# A nanobody against the helical surface of FliJ

## A phenylalanine and its neighbours

A phenylalanine stands out from a helix of the target, the flagellar protein FliJ from Campylobacterales, offering its flat, nonpolar ring to a binder. Around it, two helical stretches form a site where leucines and other aromatic rings mix with polar and charged side chains. The binder is a nanobody (VHH) of 119 residues.

Target sequence: MIKKLFNLKKSQTDQKLMFKAELLNSISLFEEQIDDLKRNINTTSVDRHGAISDFMILEIHKDSLRREAKKLESQKNFLLSKLTKVNLEIVQLQKEAEQYDYLLKEEKKELYKKLLLAEEEQASEFIQSRYITG

Starting nanobody: QLQLQESGPGLVKPSETLSLTCTVSGGHSNLGISWWGWIRQPPGKGLEWIGHIFANRPPDYEPSLENRVTISVDTSKNQFSLKLSSVTAADTAVYYCARMLRRGYFDHRGQGTLVTVSS

Here is the predicted structure of the unmutated complex.
């Protein structure tokens, strides 16, 4: 019973760790895209020398990139929130697994004590039997 | 490796609804943590972004298609779908499902499936 609960918590922890790895990969992809957009905004500078209409076209383009970056930041922040929740779940599952592991170790200690007492009782009976028969 | 596979009818009658399903498998295939979308390529033309979806959020659609398109997710089957209503011959294209990095950009796509709109 306790060993099955321990194994269940270990399996649940492994599943959460796999999901965490997927979250980190997706967050990295969003960060790469955000960085790319920020570079594009900086290299699409209004300091280029051209007509005023060229300035207006460039500024409209930069605003579009800024809006897209905000969308990506929002999605990344959503994933960071999931990551925080998954990290807390992993810690809780690990705590539960430790509790079951402790109980398993206490079971082993009690079994060992019972085996020692049974051996002492057998040794006492053997000594008593030798004097009676012997 | 991440794999995407389109499925659905290859022939659709005018005025009816085009319906495609994308089945996602392999590594990094969790539908709830990435953008998943549809792109198409009409004969002799370039790629056209149709839309994408991030689970828990409303889909983003190409404005010219917005009134005819629906993208949805079925996490239990690890699938997402495209429905495009009131089709005409102009909707004939090779349709691809893809993992989207942002609007109009993808890093993985399926092999594509030709959908012909014809009487």
């Amino acid at each position: 019973m306790i060993k099955k609960l321990f194994n269940l918590k270990k399996s649940q922890t492994d599943q959460k760790l796999m999901f965490k790895a997927e979250l980190l990969n997706s967050i990295s992809l969003f960060e790469e895209q955000i960085d790319d957009l920020k570079r594009n905004i900086n290299t699409t500078s209004v300091d280029r020398h051209g007509a005023i209409s060229d300035f207006m076209i460039l500024e409209i383009h930069k605003d579009s990139l800024r809006r897209e970056a905000k969308k990506l930041e929002s999605q990344k922040n959503f994933l960071l929130s999931k990551l925080t929740k998954v990290n807390l779940e992993i810690v809780q599952l690990q705590k539960e697994a430790e509790q079951y592991d402790y109980l398993l170790k206490e079971e082993k200690k009690e079994l060992y004590k019972k085996l020692l007492l049974a051996e002492e009782e057998q040794a006492s009976e053997f000594i008593q039997s030798r004097y009676i028969t012997g | 490796q991440l794999q995407l596979q389109e499925s659905g009818p290859g022939l659709v009658k005018p005025s009816e609804t085009l319906s495609l399903t994308c089945t996602v498998s392999g590594g990094h295939s969790n539908l709830g943590i990435s953008w998943w979308g549809w792109i198409r390529q009409p004969p002799g033309k370039g790629l056209e972004w149709i839309g994408h979806i991030f689970a828990n959020r409303p889909p983003d659609y190409e404005p010219s298609l917005e009134n005819r398109v629906t993208i949805s997710v079925d996490t239990s089957k690890n699938q997402f779908s495209l429905k495009l209503s009131s089709v005409t011959a102009a909707d004939t294209a090779v349709y691809y499902c893809a993992r989207m990095l942002r609007r109009g950009y993808f890093d993985h796509r399926g092999q594509g499936t030709l959908v012909t709109v014809s009487s």

Residues are numbered sequentially along each chain, not by an antibody scheme. All structures and outcomes here are computed from a structural model, so they are plausible predictions that no measurement has confirmed.

That phenylalanine is Phe78, and in the starting design it meets Phe54 of the nanobody's second binding loop, CDR2. In CDR1, Ile33 lies against target Phe19, Glu22, Leu23, Ser26 and Leu79, while Trp35 covers target Leu72 and Gln75. In CDR3, Arg102 forms salt bridges with target Asp36 and Glu68. Each trial makes one mutation in the parent, the best design up to that point, and is judged against it.

## CDR1 at the rim of the site

In trial 1, Gly32Pro in CDR1 ranks lower than the parent. The glycine only grazes target Lys82, yet with proline the nanobody has no reliable modelled position on FliJ. Glycine allows backbone angles that the proline ring forbids, so the loop may need a shape that proline cannot adopt. Gly32 stays.

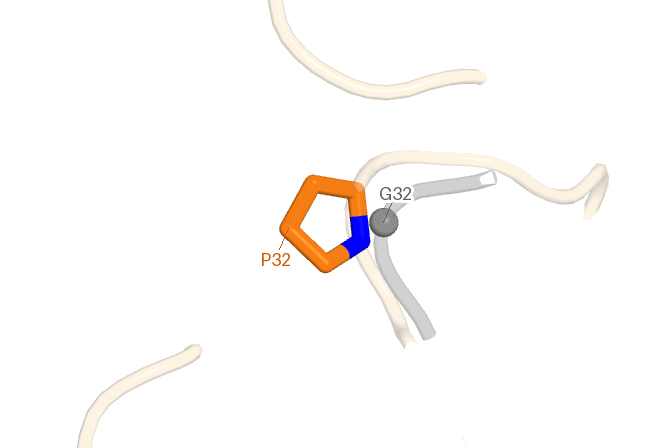
Close-up of Gly32Pro, with the old residue in gray and the new in orange; target residues, blue in these close-ups, are here too distant to be drawn. Here and below, any dashes link polar atoms that lie close in one sampled model; the discussion ignores those that don't recur across predictions.

His28Gly, the CDR1 mutation of trial 2, leaves predicted binding essentially unchanged. The histidine rests against target Asn25, whereas the glycine makes a backbone hydrogen bond to target Glu22. Binder Ile33 also loses its packing against target Ser26. The gain and losses may roughly cancel, which suggests that the histidine ring is dispensable. The parent is kept.

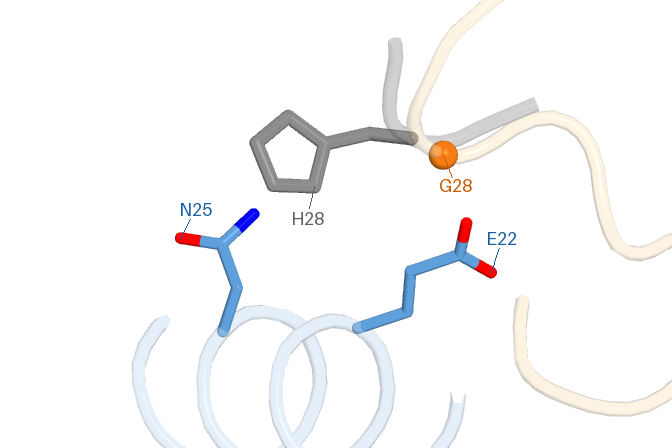
His28Gly, shown with target Glu22 and Asn25.

## CDR3 and the acidic patch

Trial 3 places Arg103Gly in CDR3, and the variant underperforms in silico. The arginine has only marginal contact with target Glu68, but without it the model cannot settle on a bound arrangement. Attraction between opposite charges does not require close contact, so the arginine may help orient the loop toward this acidic region. Glycine could also make the loop too flexible. The mutation is dropped.

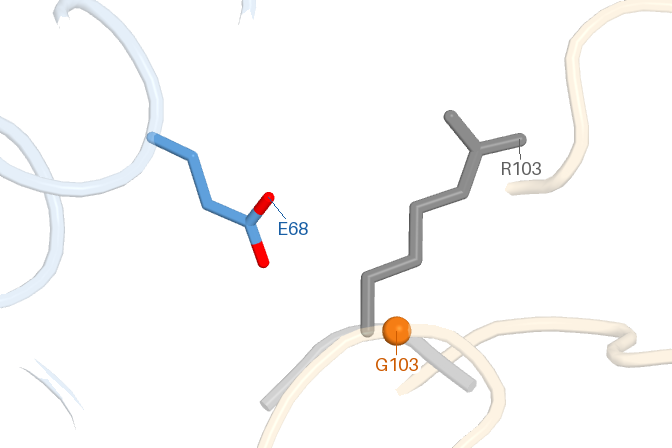
Arg103Gly beside target Glu68.

Tyr105Arg, also in CDR3, comes out ahead in the prediction in trial 4. The tyrosine has no lasting contact with FliJ. The arginine just reaches target Asp36, and binder Leu101 gains packing against target Leu29. A long, positively charged side chain plausibly suits the nearby carboxylate, although the benefit may also come from better seating of the loop. This variant becomes the parent.

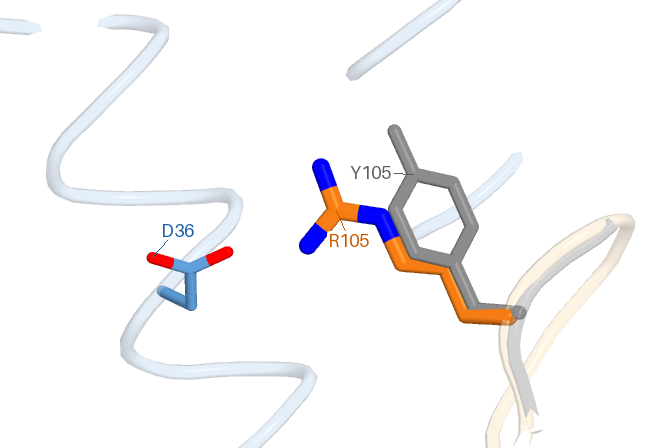
Tyr105Arg with target Asp36.

## The helical face from Phe19 to Leu29

In trial 5, predicted binding is sharply reduced by Ile33Asn in CDR1. The parent's isoleucine nestles among target Phe19, Glu22, Leu23 and Leu79, with a backbone hydrogen bond to Ser26. The asparagine variant yields no convincing complex. Asparagine is similar in size, but its amide needs hydrogen-bond partners that a largely nonpolar surface supplies poorly. The hydrophobic character of Ile33 therefore seems important, and the residue is retained.

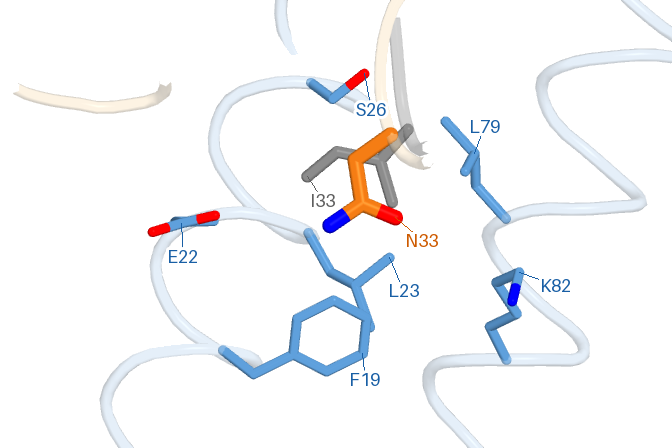
Ile33Asn laid onto the parent's pose, among target Phe19, Glu22, Leu23, Ser26, Leu79 and Lys82.

The calculation strongly disfavors Arg99Gly, at the base of CDR3, in trial 6. The arginine merely brushes target Asn25 and Leu29, and with glycine the nanobody's placement becomes uncertain. Such light contacts do not explain so large an effect. The side chain may support the conformation of CDR3 from within the nanobody. The parent keeps Arg99.

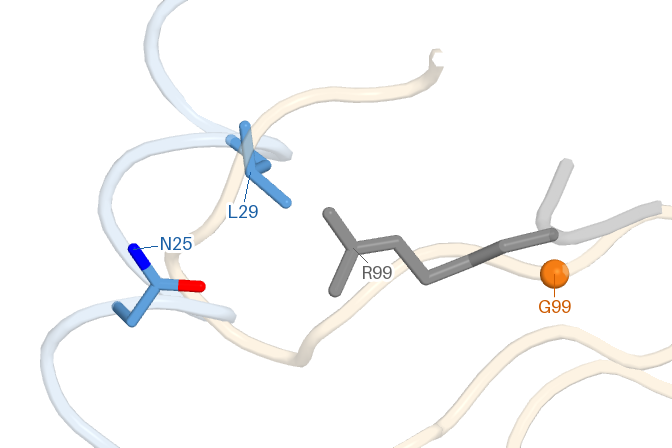
Arg99Gly superimposed on the parent's pose, with target Asn25 and Leu29.

## The surface around Phe78 and Gln75

Trial 7 introduces Phe54Leu in CDR2, which outperforms the parent in silico. The phenylalanine lies against target Phe30, Gln75, Phe78 and Leu79. Leucine gives up Leu79 and keeps the rest, so the gain is not a matter of touching more of the target. A smaller, more adaptable hydrophobic side chain may simply fit more comfortably beside the target's rings. Leu54 is carried forward together with Arg105.

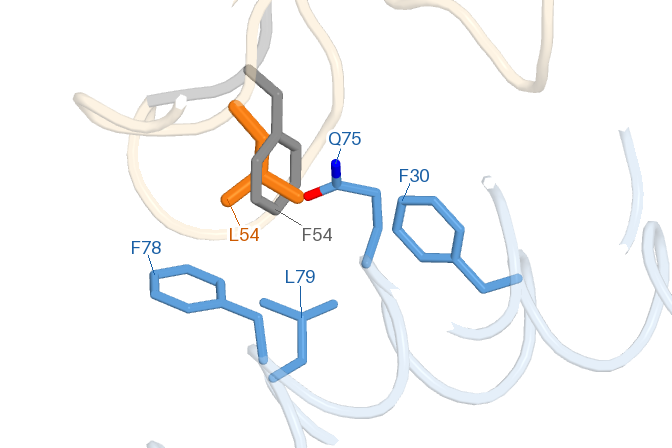
Phe54Leu among target Phe30, Gln75, Phe78 and Leu79.

With Trp35Gln in CDR1, trial 8 falls far behind in the prediction. The tryptophan spreads across target Phe30, Leu72 and Gln75, and the glutamine variant cannot be placed with any assurance. Glutamine can donate a hydrogen bond as tryptophan can, but it lacks the broad, rigid indole surface that probably shields this patch from water. Trp35 remains.

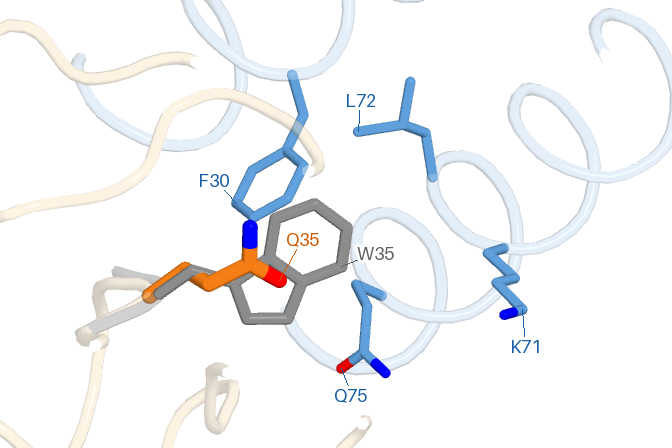
Trp35Gln laid onto the parent's pose, with target Phe30, Lys71, Leu72 and Gln75.

## Polar contacts from Glu68 to Gln75

Trial 9 returns to CDR3 with Arg103Tyr, which ranks far lower. The arginine again sits at the edge of contact with target Glu68, and the tyrosine variant has no well-defined binding mode. Both a minimal residue and a bulky aromatic one have now been disfavored here. Their shared lack of positive charge suggests an electrostatic role, though the faint contact alone cannot establish it. Arg103 is kept.

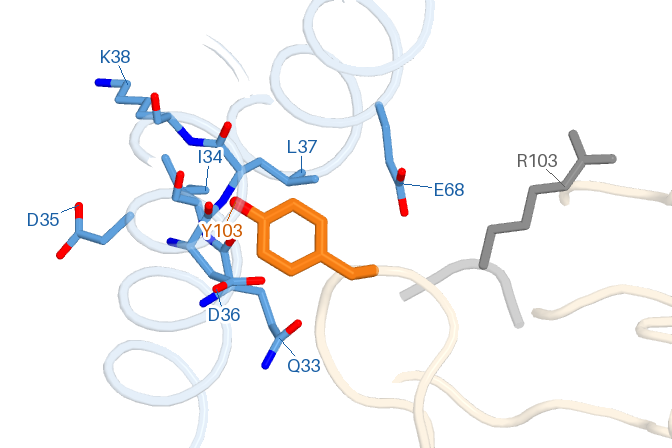
Arg103Tyr overlaid on the parent's pose, with target Gln33 through Lys38 and Glu68.

Arg57Val in CDR2 greatly reduces predicted binding in trial 10. The arginine hydrogen-bonds to target Ser74 and Gln75 while leaning on Phe78. Valine preserves the Phe78 contact, but its side chain cannot form hydrogen bonds. In addition, binder Arg103 now lies near target Lys71, bringing positive charges together. The lost bonds and this repulsion may both contribute, and nonpolar contact alone appears insufficient at position 57. The parent stands.

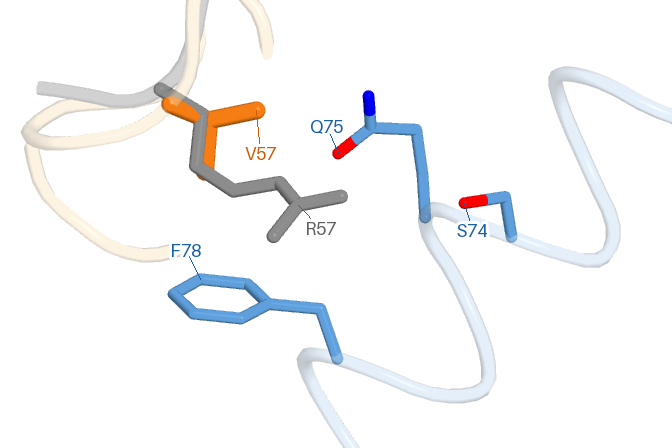
Arg57Val facing target Ser74, Gln75 and Phe78.

## CDR1 opposite Ser26

In trial 11, the CDR1 mutation Ser34Leu underperforms by a wide margin in silico. The serine forms a hydrogen bond with target Ser26, and with leucine the model finds no dependable fit. Leucine removes the hydroxyl and adds bulk between binder Ile33 and Trp35, where there may be little room. The mutation is set aside.

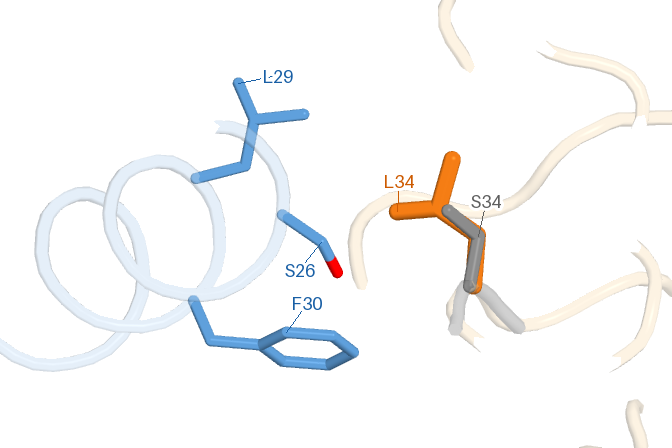
Ser34Leu with target Ser26, Leu29 and Phe30.

Ser34Asp, at the same position in trial 12, is also heavily disfavored by the calculation. In place of the serine's hydrogen bond to target Ser26, there is no trustworthy interface to inspect. Aspartate can accept hydrogen bonds, but it normally cannot donate one, and its charge is costly to bury. Taken together, the leucine and aspartate variants suggest a need for a small, neutral hydroxyl. Ser34 stays.

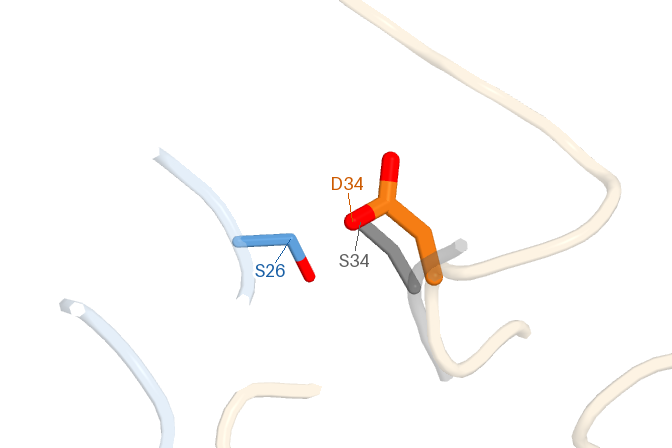
Ser34Asp laid onto the parent's pose, opposite target Ser26.

## CDR2 along Lys71 and Phe78

Trial 13 tests Asp60Trp in CDR2, and the variant ranks far below the parent. The aspartate forms a salt bridge with target Lys71, whereas the tryptophan variant's position on FliJ is unresolved. The mutation removes a complementary charge and inserts a large ring, and this trial cannot separate the two effects. Asp60 is retained.

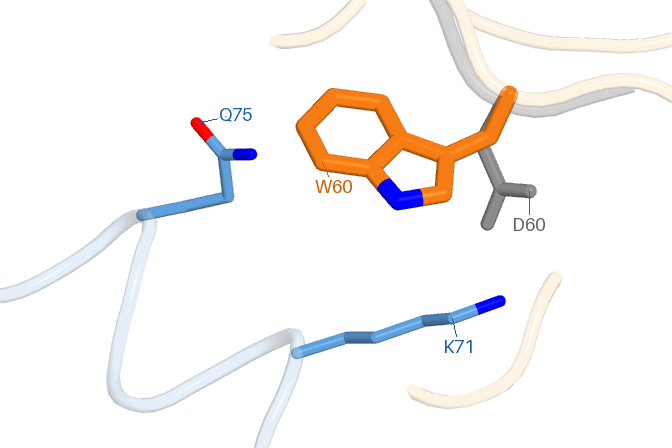
Asp60Trp superimposed on the parent's pose, with target Lys71 and Gln75.

Ala55Glu, the CDR2 mutation of trial 14, comes out far behind in the prediction. The alanine sits against target Phe78, and glutamate leaves the modelled complex in doubt. A methyl group suits close approach to a nonpolar ring, while a longer, charged side chain probably crowds it or must shed water without compensation. The parent keeps Ala55.

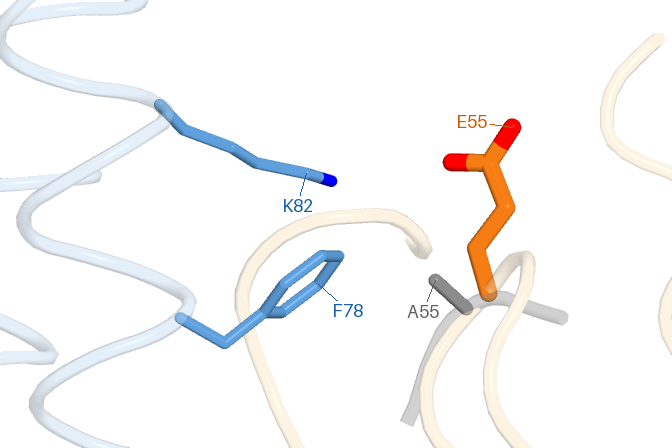
Ala55Glu near target Phe78 and Lys82.

In trial 15, predicted binding is improved by Asn56Gly, the next position in CDR2. The asparagine makes no persistent contact with the target, and the glycine lightly touches Phe78. Elsewhere, binder Asn30 loses its packing against target Phe19, as does binder Ile33 against target Leu79. These contacts do not account for the gain. Glycine may ease the turn of CDR2 and let its neighbours settle around Phe78. The mutation is kept.

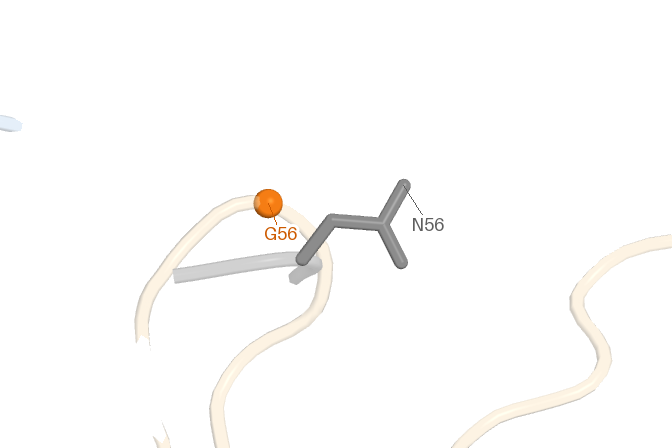
Close-up of Asn56Gly, with no target residue near enough to be drawn.

## The whole interface

The best design of the series combines Phe54Leu, Asn56Gly and Tyr105Arg. It ranks far higher than the starting nanobody, although its interface is predicted with only moderate confidence.

Final nanobody: QLQLQESGPGLVKPSETLSLTCTVSGGHSNLGISWWGWIRQPPGKGLEWIGHILAGRPPDYEPSLENRVTISVDTSKNQFSLKLSSVTAADTAVYYCARMLRRGRFDHRGQGTLVTVSS

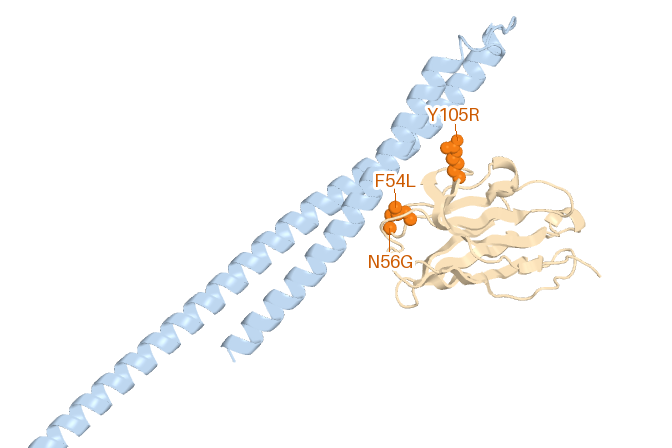
The whole final complex, with FliJ in pale blue, the nanobody in pale orange and the side chains that differ from the start as orange spheres.

The predictions favor a binder that covers the nonpolar parts of these helices with hydrophobic side chains of suitable size. Binder Ile33 supplies a branched one against target Phe19, Glu22 and Leu23, and Trp35 supplies a broad ring over target Phe30, Leu72 and Gln75. Near target Phe78, modest size is preferred: leucine over phenylalanine at position 54, alanine at 55 and glycine at 56.

Around this packing, the predictions favor matched polar partners. Binder Ser34 offers a small hydroxyl near target Ser26, Arg57 hydrogen-bonds to target Ser74 and Gln75, and Asp60 pairs with target Lys71. CDR3 fares best with its arginines at 99, 102, 103 and 105. In the final model, Arg102 and Arg105 both form salt bridges with target Asp36, while Leu101 and Arg102 lie against target Gln33, though positions 101 and 102 are never varied.

The calculation disfavors polar or charged replacements at binder positions 33, 35 and 55, bulk or charge at 34, and loss of the charged side chains at 57 and 60. It also disfavors proline at 32, where glycine makes a backbone hydrogen bond to target Lys82 in the final model. Light contact is a poor guide to which positions are free: His28 can become glycine with little predicted effect, but the predictions favor leaving Arg99 and Arg103 in place.